Target, a MoaD/ThiS family protein from a Nitrososphaeria archaeon: MQVLIGLLSRQDFLYGVAIIRGGLGGAYPLITVKTRYYAYLREVTGLREEEIALEEGSTVADLVEKLVKRYGEPLRRYILTEDMELRPNIAVAVNGVKVSEEPLRKTLREGDTVVILPPISGGT

Starting design, an 88-residue minibinder: MKIFKKEKIKKIIKKNPEELGIKKDKGFDVNVDITGNYILVTIIDVNDKLDIYLFIYKDGKLYLDFGPDNEKQKKYAYKLYELLLELL

Predicted starting complex, target first:
């Protein structure tokens, strides 16, 4: 059967297969996660929470990258160092549980709720 | 300011853990972040489970900020709200 070679390489690449044209209609490779904002991040985003569409298999790092693109330097400098590593005192929780090791590498799933908690400041 | 100090908030929570559904003994920490008008209270147990409460203090009034539906957390948020009012 003739699978139409969609030159939608964006979707083909994202799904990891060069053949998926019909999958756009029936199998959508995106998941939806929810991000909740507290304190300073509430000011930066103006939102209590936000639904973010990600590619299936995305990590917290992919989520943060999308948020940085959307909200810019105020969000980036709060969460990440200039080397794009998570700041030491920033905590990430998924579905109410803190991710203890390498939070940026945590894989996300459809319906996950992600919370990024502010750094612990010694002087305030 | 002012009326709310993080050490007082930590103290009143640690004095009343069962009112917030916290298993006392062994294993919870309280983090309090006061930034601008926000009072963020995070309680973490030994299993890294977080309970997160956000309040806004503005114009002499304390407001409770609700997240999505969690009837258990909502109950404890009201209890914490009452405890914070005692500090006023």
């Amino acid at each position: 059967m003739q699978v139409l070679i969609g030159l939608l390489s964006r979707q083909d690449f994202l799904y990891g297969v060069a053949i998926i044209r019909g999958g756009l209609g029936g199998a959508y490779p995106l998941i939806t996660v929810k991000t909740r904002y507290y304190a300073y991040l509430r000011e930066v985003t103006g939102l209590r929470e936000e639904e973010i569409a990600l590619e299936e298999g995305s990590t917290v790092a992919d989520l943060v990258e999308k948020l940085v693109k959307r909200y810019g330097e105020p969000l980036r400098r709060y969460i990440l160092t200039e080397d794009m590593e998570l700041r030491p005192n920033i905590a990430v929780a998924v579905n109410g549980v803190k991710v203890s090791e390498e939070p940026l590498r945590k894989t996300l799933r459809e319906g996950d709720t992600v919370v990024i908690l502010p750094p612990i400041s010694g002087g305030t | 300011m002012k009326i709310f100090k993080k050490e007082k908030i930590k103290k009143i929570i640690k004095k009343n853990p069962e009112e917030l559904g916290i298993k006392k003994d062994k294993g919870f920490d309280v983090n309090v972040d006061i930034t601008g008008n926000y009072i963020l209270v995070t309680i973490i147990d030994v299993n890294d489970k977080l309970d997160i409460y956000l309040f806004i203090y503005k114009d002499g009034k304390l407001y409770l900020d609700f997240g999505p539906d969690n009837e258990k957390q909502k109950k404890y948020a009201y209890k914490l709200y009452e405890l914070l009012l005692e500090l006023l």

The site on the target combines strand residues (Lys34, Arg36, Ala93, Val115, Leu117), helical residues (Tyr40, Arg42, Glu43) and loop residues (Tyr38, Ala39, Arg48, Gly96 to Lys98, Ser100, and Pro118 to Gly122). The binder meets it with three strands and a loop.

All structures here are predicted, and every verdict on binding is computed from their interfaces rather than measured. Each variant carries a mutation in the binder and is compared with the template, the best design so far, which at first is the starting design.

Problem: Asp33, in the binder's first strand, rests against target Pro118. What does Asp33→Tyr do?

Solution: Predicted affinity is essentially unchanged, and the template stays. Tyr33 touches both Pro118 and Pro119, and binder Leu50 gains contact with target Leu117. Aromatic rings often stack well on proline, but the extra contact brings no clear advantage here.

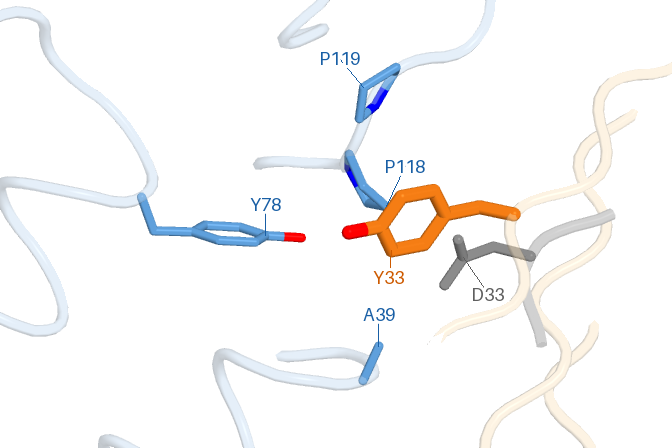
Asp33→Tyr near target Pro118 and Pro119, with the old side chain in gray, the new one in orange and target residues in blue. Only one of the repeated predictions is pictured each time, with dashes for its possible hydrogen bonds; the text goes by what most predictions agree on, which may be fewer bonds.

Problem: Ile52, in the binder's third strand, lies against target Tyr38 and Leu117. How does Ile52→Tyr fare?

Solution: It underperforms badly in silico, and the prediction cannot place the binder reliably. Isoleucine probably fits this hydrophobic patch closely, leaving little room for a larger ring with a polar tip.

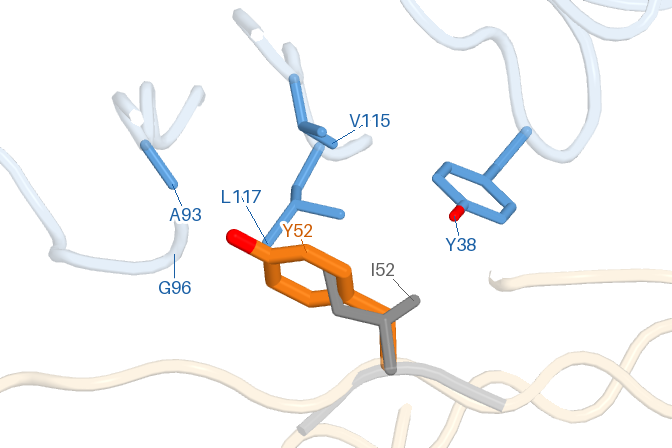
Ile52→Tyr with target Tyr38, Val115 and Leu117.

Problem: Lys6, in the binder's first helix, has no lasting contact with the target. What follows from Lys6→Asn?

Solution: Predicted affinity falls, and the binding pose becomes uncertain. The contacts offer no explanation, so any role for this lysine may be indirect.

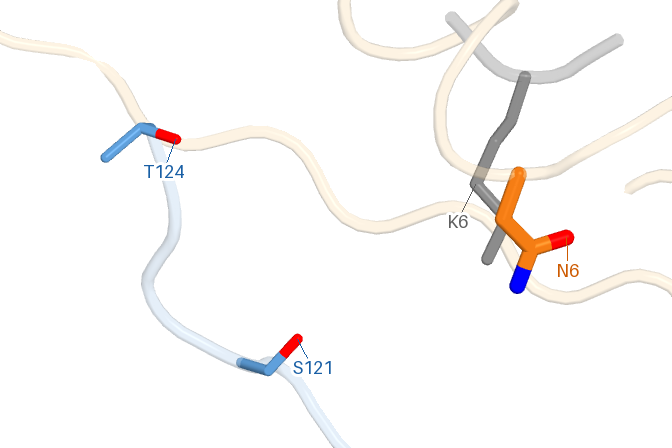
Lys6→Asn with target Ser121 and Thr124.

Problem: Binder Tyr38, in the second strand, covers target Ala39, Arg42 and Glu43. What is the effect of Tyr38→Ile?

Solution: The mutation is predicted to weaken binding greatly, leaving no dependable pose. A broad ring can lie across alanine and the aliphatic parts of charged side chains, and the shorter, branched isoleucine probably cannot span that surface.

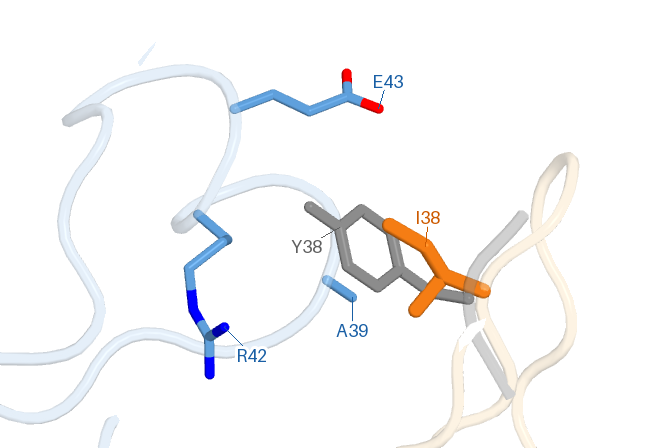
Binder Tyr38→Ile with target Ala39, Arg42 and Glu43.

Problem: Lys49, in the binder's third strand, only grazes target Gly96 and Val97. How does Lys49→Ala compare?

Solution: The two come out about level in the prediction, so the template is kept. Ala49 still brushes Gly96. The lysine's length and charge appear to contribute little.

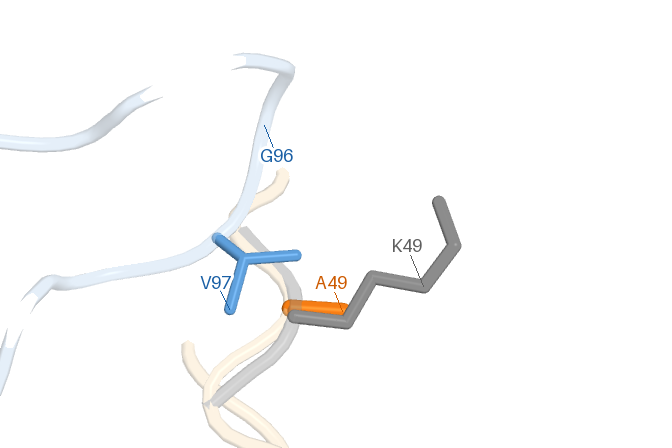
Lys49→Ala with target Gly96 and Val97.

Problem: Leu50, in the same binder strand, forms a backbone-to-backbone hydrogen bond with target Gly96 and leans on Lys98. What happens with Leu50→Gln?

Solution: Predicted affinity drops steeply, and no trustworthy pose emerges. Glutamine offers the same backbone groups, so the side chain is the likely cause. A polar amide may be costly to shield from water where leucine provides hydrophobic packing.

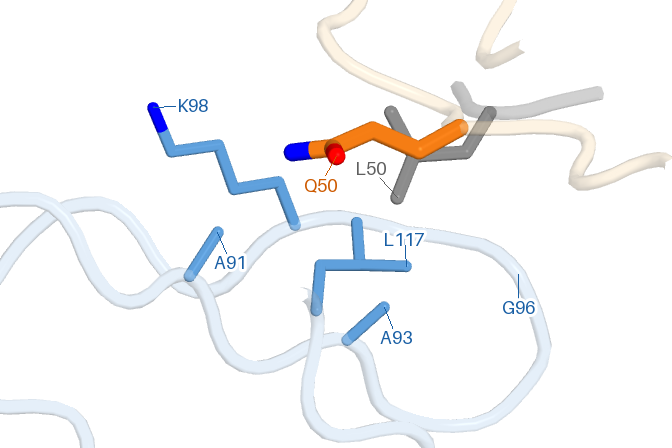
Leu50→Gln with target Ala93, Gly96, Lys98 and Leu117.

Problem: Back in the binder's first helix, Lys6 holds no stable contact with the target. What does Lys6→Ala bring?

Solution: This variant comes out behind in the prediction. Ala6 makes no persistent contact either. Alanine suits helices well, so poor helix propensity is unlikely to be the common cause of the losses with alanine and asparagine.

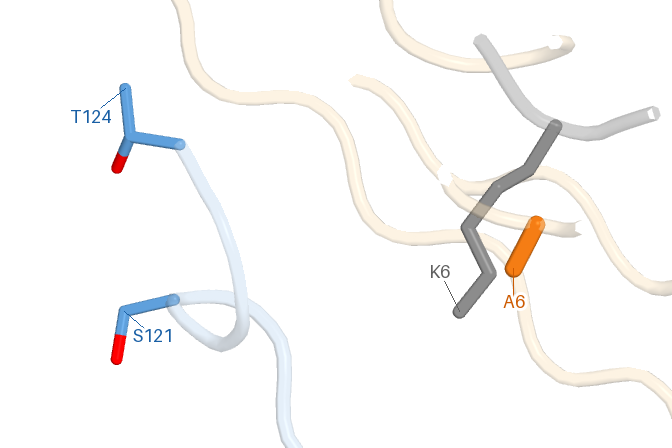
Lys6→Ala with target Ser121 and Thr124.

Problem: Leu40, in the binder's second strand, nestles against target Tyr38 and Pro118. Where does Leu40→Pro leave the design?

Solution: It lands far behind in the prediction, with its placement on the target unresolved. Proline lacks leucine's reach and the backbone NH used in sheet pairing. It may disrupt both the hydrophobic contact and the strand, and this variant cannot separate the two effects.

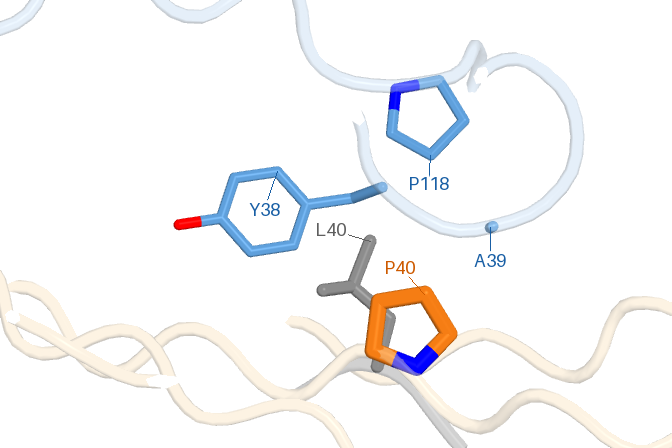
Leu40→Pro with target Tyr38, Ala39 and Pro118.

Problem: Binder Ile52 packs against target Tyr38 and Leu117. What is the result of Ile52→Val?

Solution: Valine is predicted to weaken binding, though less than tyrosine does, and the pose is again uncertain. It keeps the branching and hydrophobicity but is one carbon smaller. Together, the two variants suggest a space that needs filling without crowding.

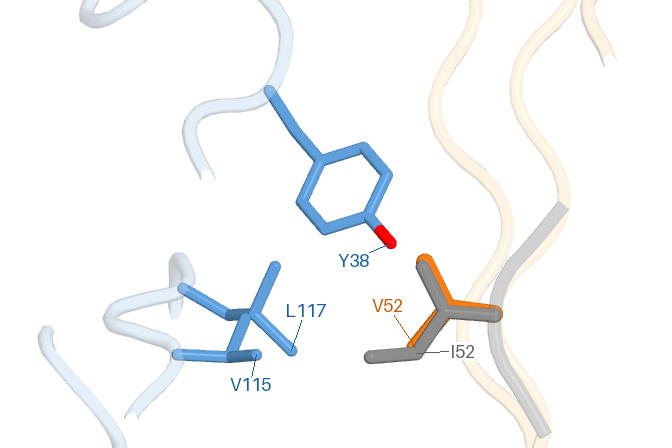
Ile52→Val with target Tyr38, Val115 and Leu117.

Problem: Asp65, in a binder loop, forms salt bridges with target Arg42 and Arg48. How does the prediction respond to Asp65→Asn?

Solution: The variant underperforms by a wide margin in silico and has no well-defined pose. Asparagine is nearly the same shape as aspartate but neutral, which points to the negative charge as the feature these arginines need.

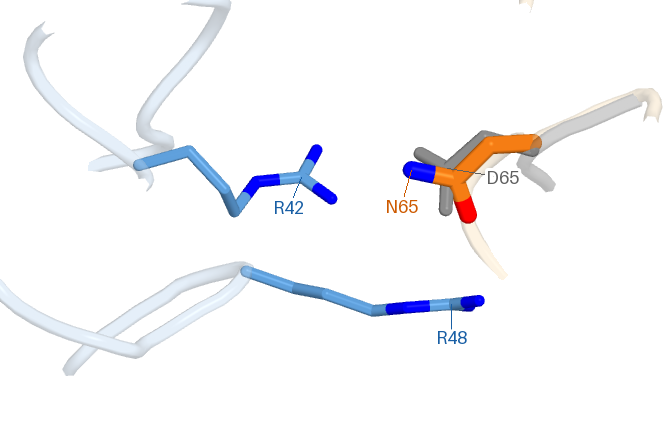
Asp65→Asn with target Arg42 and Arg48.

Problem: Asp48, in the binder's third strand, packs against target Lys98, pairs with it through a backbone hydrogen bond, and also hydrogen-bonds to Ser100. What comes of Asp48→Pro?

Solution: Predicted affinity falls sharply, and the binder's position is left in doubt. Proline cannot donate a backbone hydrogen bond and restricts the chain's geometry, so it probably spoils the pairing with Lys98.

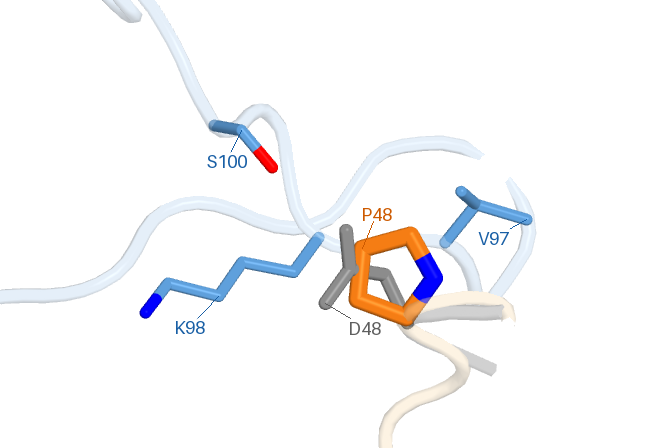
Asp48→Pro with target Val97, Lys98 and Ser100.

Problem: Binder Asp65 bridges target Arg42 and Arg48. What does Asp65→Ala do to the complex?

Solution: It is predicted to weaken binding severely, and no reliable pose is found. A methyl group offers the arginines neither charge nor hydrogen bonds. As with asparagine, the missing carboxylate is the likely reason.

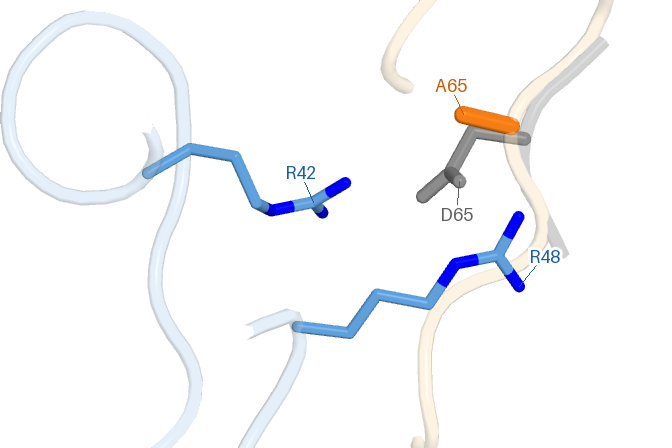
Asp65→Ala with target Arg42 and Arg48.

Problem: Binder Lys6 does not engage the target consistently. How does Lys6→His perform?

Solution: Histidine underperforms in silico and likewise finds no regular partner on the target. Asparagine, alanine and histidine all give up lysine's long side chain and dependable positive charge. Either might matter to the binder's fold or overall electrostatics, but the contacts leave the cause open.

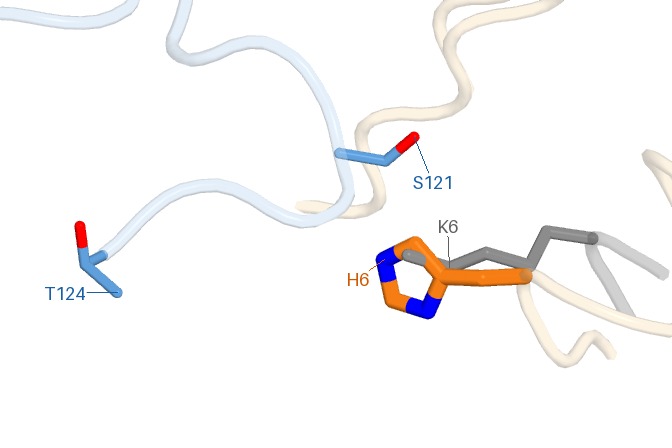
Lys6→His with target Ser121 and Thr124.

Problem: Gly67, in the binder loop that carries Asp65, has no lasting contact with the target. What follows from Gly67→Asp?

Solution: The variant comes out ahead in the prediction and becomes the template. Asp67 forms a salt bridge with target Arg36. The gain probably comes from placing another carboxylate against an arginine-rich part of the target, where glycine has no side chain to offer.

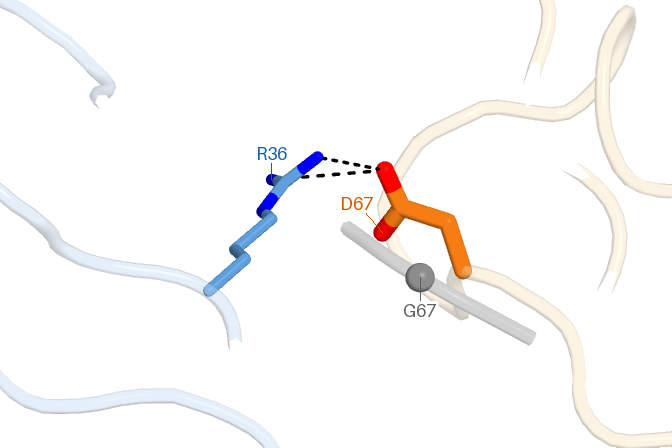
Gly67→Asp with target Arg36.

Problem: In the template that now carries Asp67, binder Asp65 is the salt-bridge partner of target Arg42 and Arg48. How does Asp65→Trp fare?

Solution: Predicted affinity plunges, and the pose cannot be pinned down. Tryptophan can stack against arginine, but that evidently does not make up for the salt bridges, even with Asp67 nearby. Neutral replacements of very different sizes all lose heavily, which suggests that charge is the deciding property.

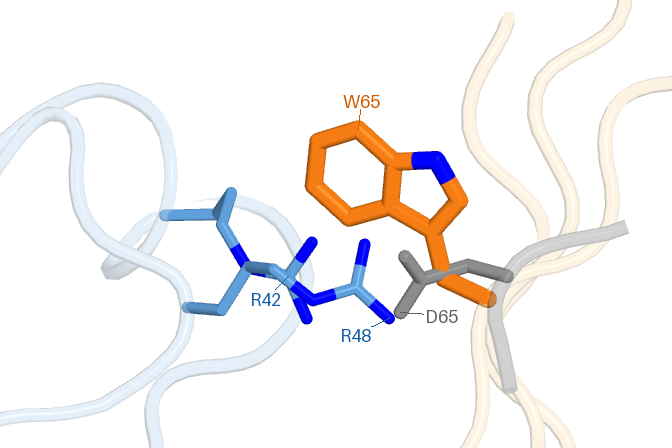
Asp65→Trp with target Arg42 and Arg48.

Problem: Leu54, in the binder's third strand, sits against target Tyr38. What is the effect of Leu54→Gln?

Solution: This mutation is predicted to strengthen binding, and it joins Asp67 in the template. Gln54 keeps the contact with Tyr38 and adds a hydrogen bond to the backbone of target Ala39. The same substitution does poorly at position 50, and the likely difference is that here the amide finds a polar partner without sacrificing packing.

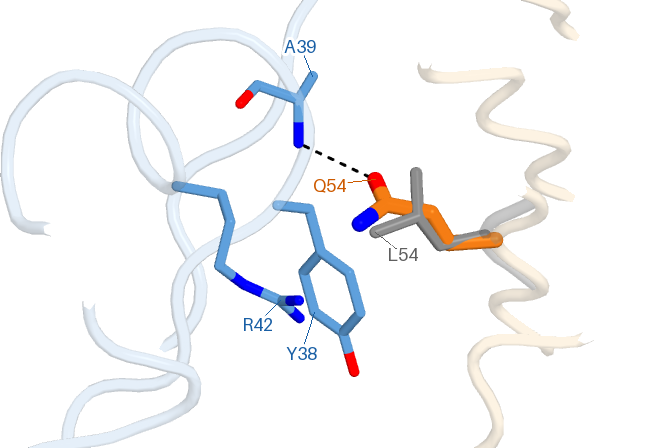
Leu54→Gln with target Tyr38, Ala39 and Arg42.

Problem: Lys10, in the binder's first helix, makes no persistent contact with the target. What happens with Lys10→Gln?

Solution: Predicted affinity holds about steady, and the mutation is not adopted. Gln10 does not settle against the target either. The position seems to tolerate a long, neutral polar residue, so not every positive charge on this helix appears necessary.

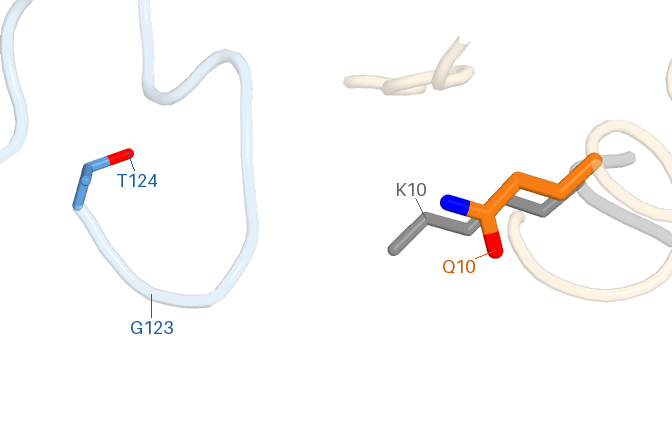
Lys10→Gln with target Gly123 and Thr124.

Problem: Binder Asp67 forms a salt bridge with target Arg36. With Gln54 in place, what does Asp67→Gly do?

Solution: The variant falls far behind in the prediction and lacks a convincing pose, so Asp67 stays. Glycine removes the charge and may also loosen the loop. This variant differs from the starting design only by Gln54, which suggests that the glutamine's benefit may depend on having Asp67.

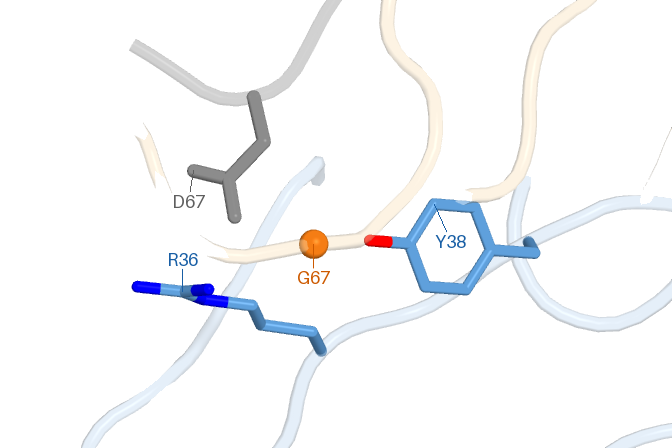
Asp67→Gly with target Arg36 and Tyr38.

Problem: Binder Asp48 has a backbone hydrogen bond and packing contact with target Lys98, plus a hydrogen bond to Ser100. How does Asp48→Gly compare?

Solution: It performs about as well as the template in silico, and the template is retained. Gly48 keeps the backbone bond to Lys98 but loses the packing and the bond to Ser100. Elsewhere, binder Asp67 switches its salt bridge from target Arg36 to Arg48, and binder Phe66 loses its backbone hydrogen bond to that same Arg48. Since glycine is tolerated and proline is not, the backbone at binder position 48 probably matters more than the side chain.

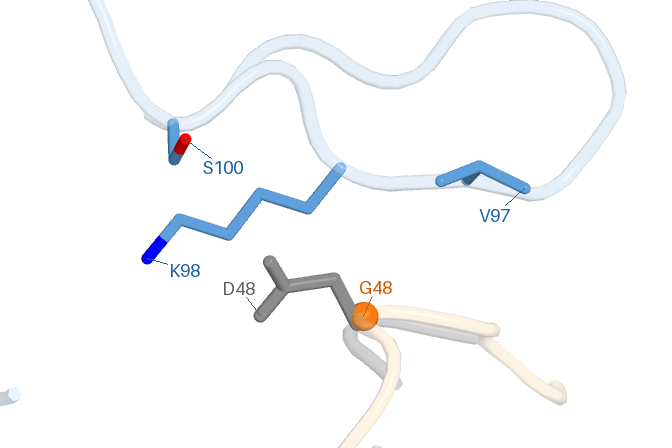
Asp48→Gly with target Val97, Lys98 and Ser100.

The best design overall carries Leu54→Gln/Gly67→Asp. It comes out far ahead of the starting design in the prediction, and its interface is modelled with confidence.

Final sequence: MKIFKKEKIKKIIKKNPEELGIKKDKGFDVNVDITGNYILVTIIDVNDKLDIYQFIYKDGKLYLDFDPDNEKQKKYAYKLYELLLELL

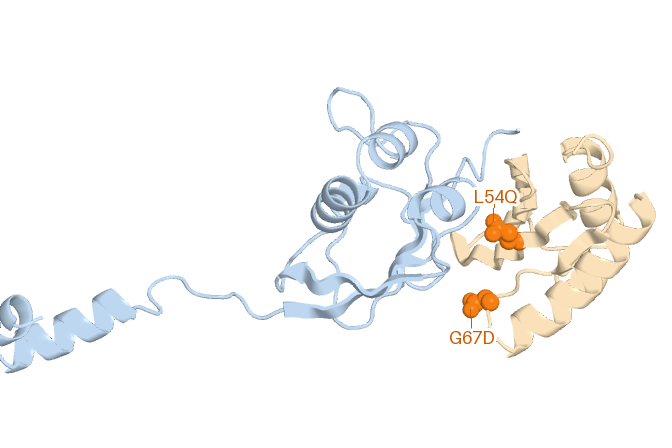
The final complex, with the target in pale blue, the binder in pale orange and the side chains that differ from the start as orange spheres.

Against this target, the predictions favor an acidic loop facing the arginines, with binder Asp65 meeting Arg42 and Arg48 and binder Asp67 meeting Arg36. They also favor a closely fitted hydrophobic center, with binder Leu40 and Ile52 against target Tyr38, Pro118 and Leu117. Beside it, the binder's own Tyr38 supplies a broad ring over target Ala39, Arg42 and Glu43. With Asp67 present, glutamine is preferred to leucine at binder position 54, where it can both pack on target Tyr38 and hydrogen-bond to the backbone of Ala39.

The binder's third strand does best with its backbone free to pair with target Lys98 and Gly96 through positions 48 and 50. Leucine is favored over glutamine at 50, and in the final model it rests on target Ile120. Binder positions 10, 33 and 49 tolerate the replacements tried, as 48 tolerates glycine, while Lys6 is best kept for reasons the contacts do not reveal. The changes to avoid in the binder, according to the predictions, are removing the charge at 65 or 67, putting proline at 40 or 48, making 50 polar, trading the ring at 38 for isoleucine, and enlarging or shrinking Ile52.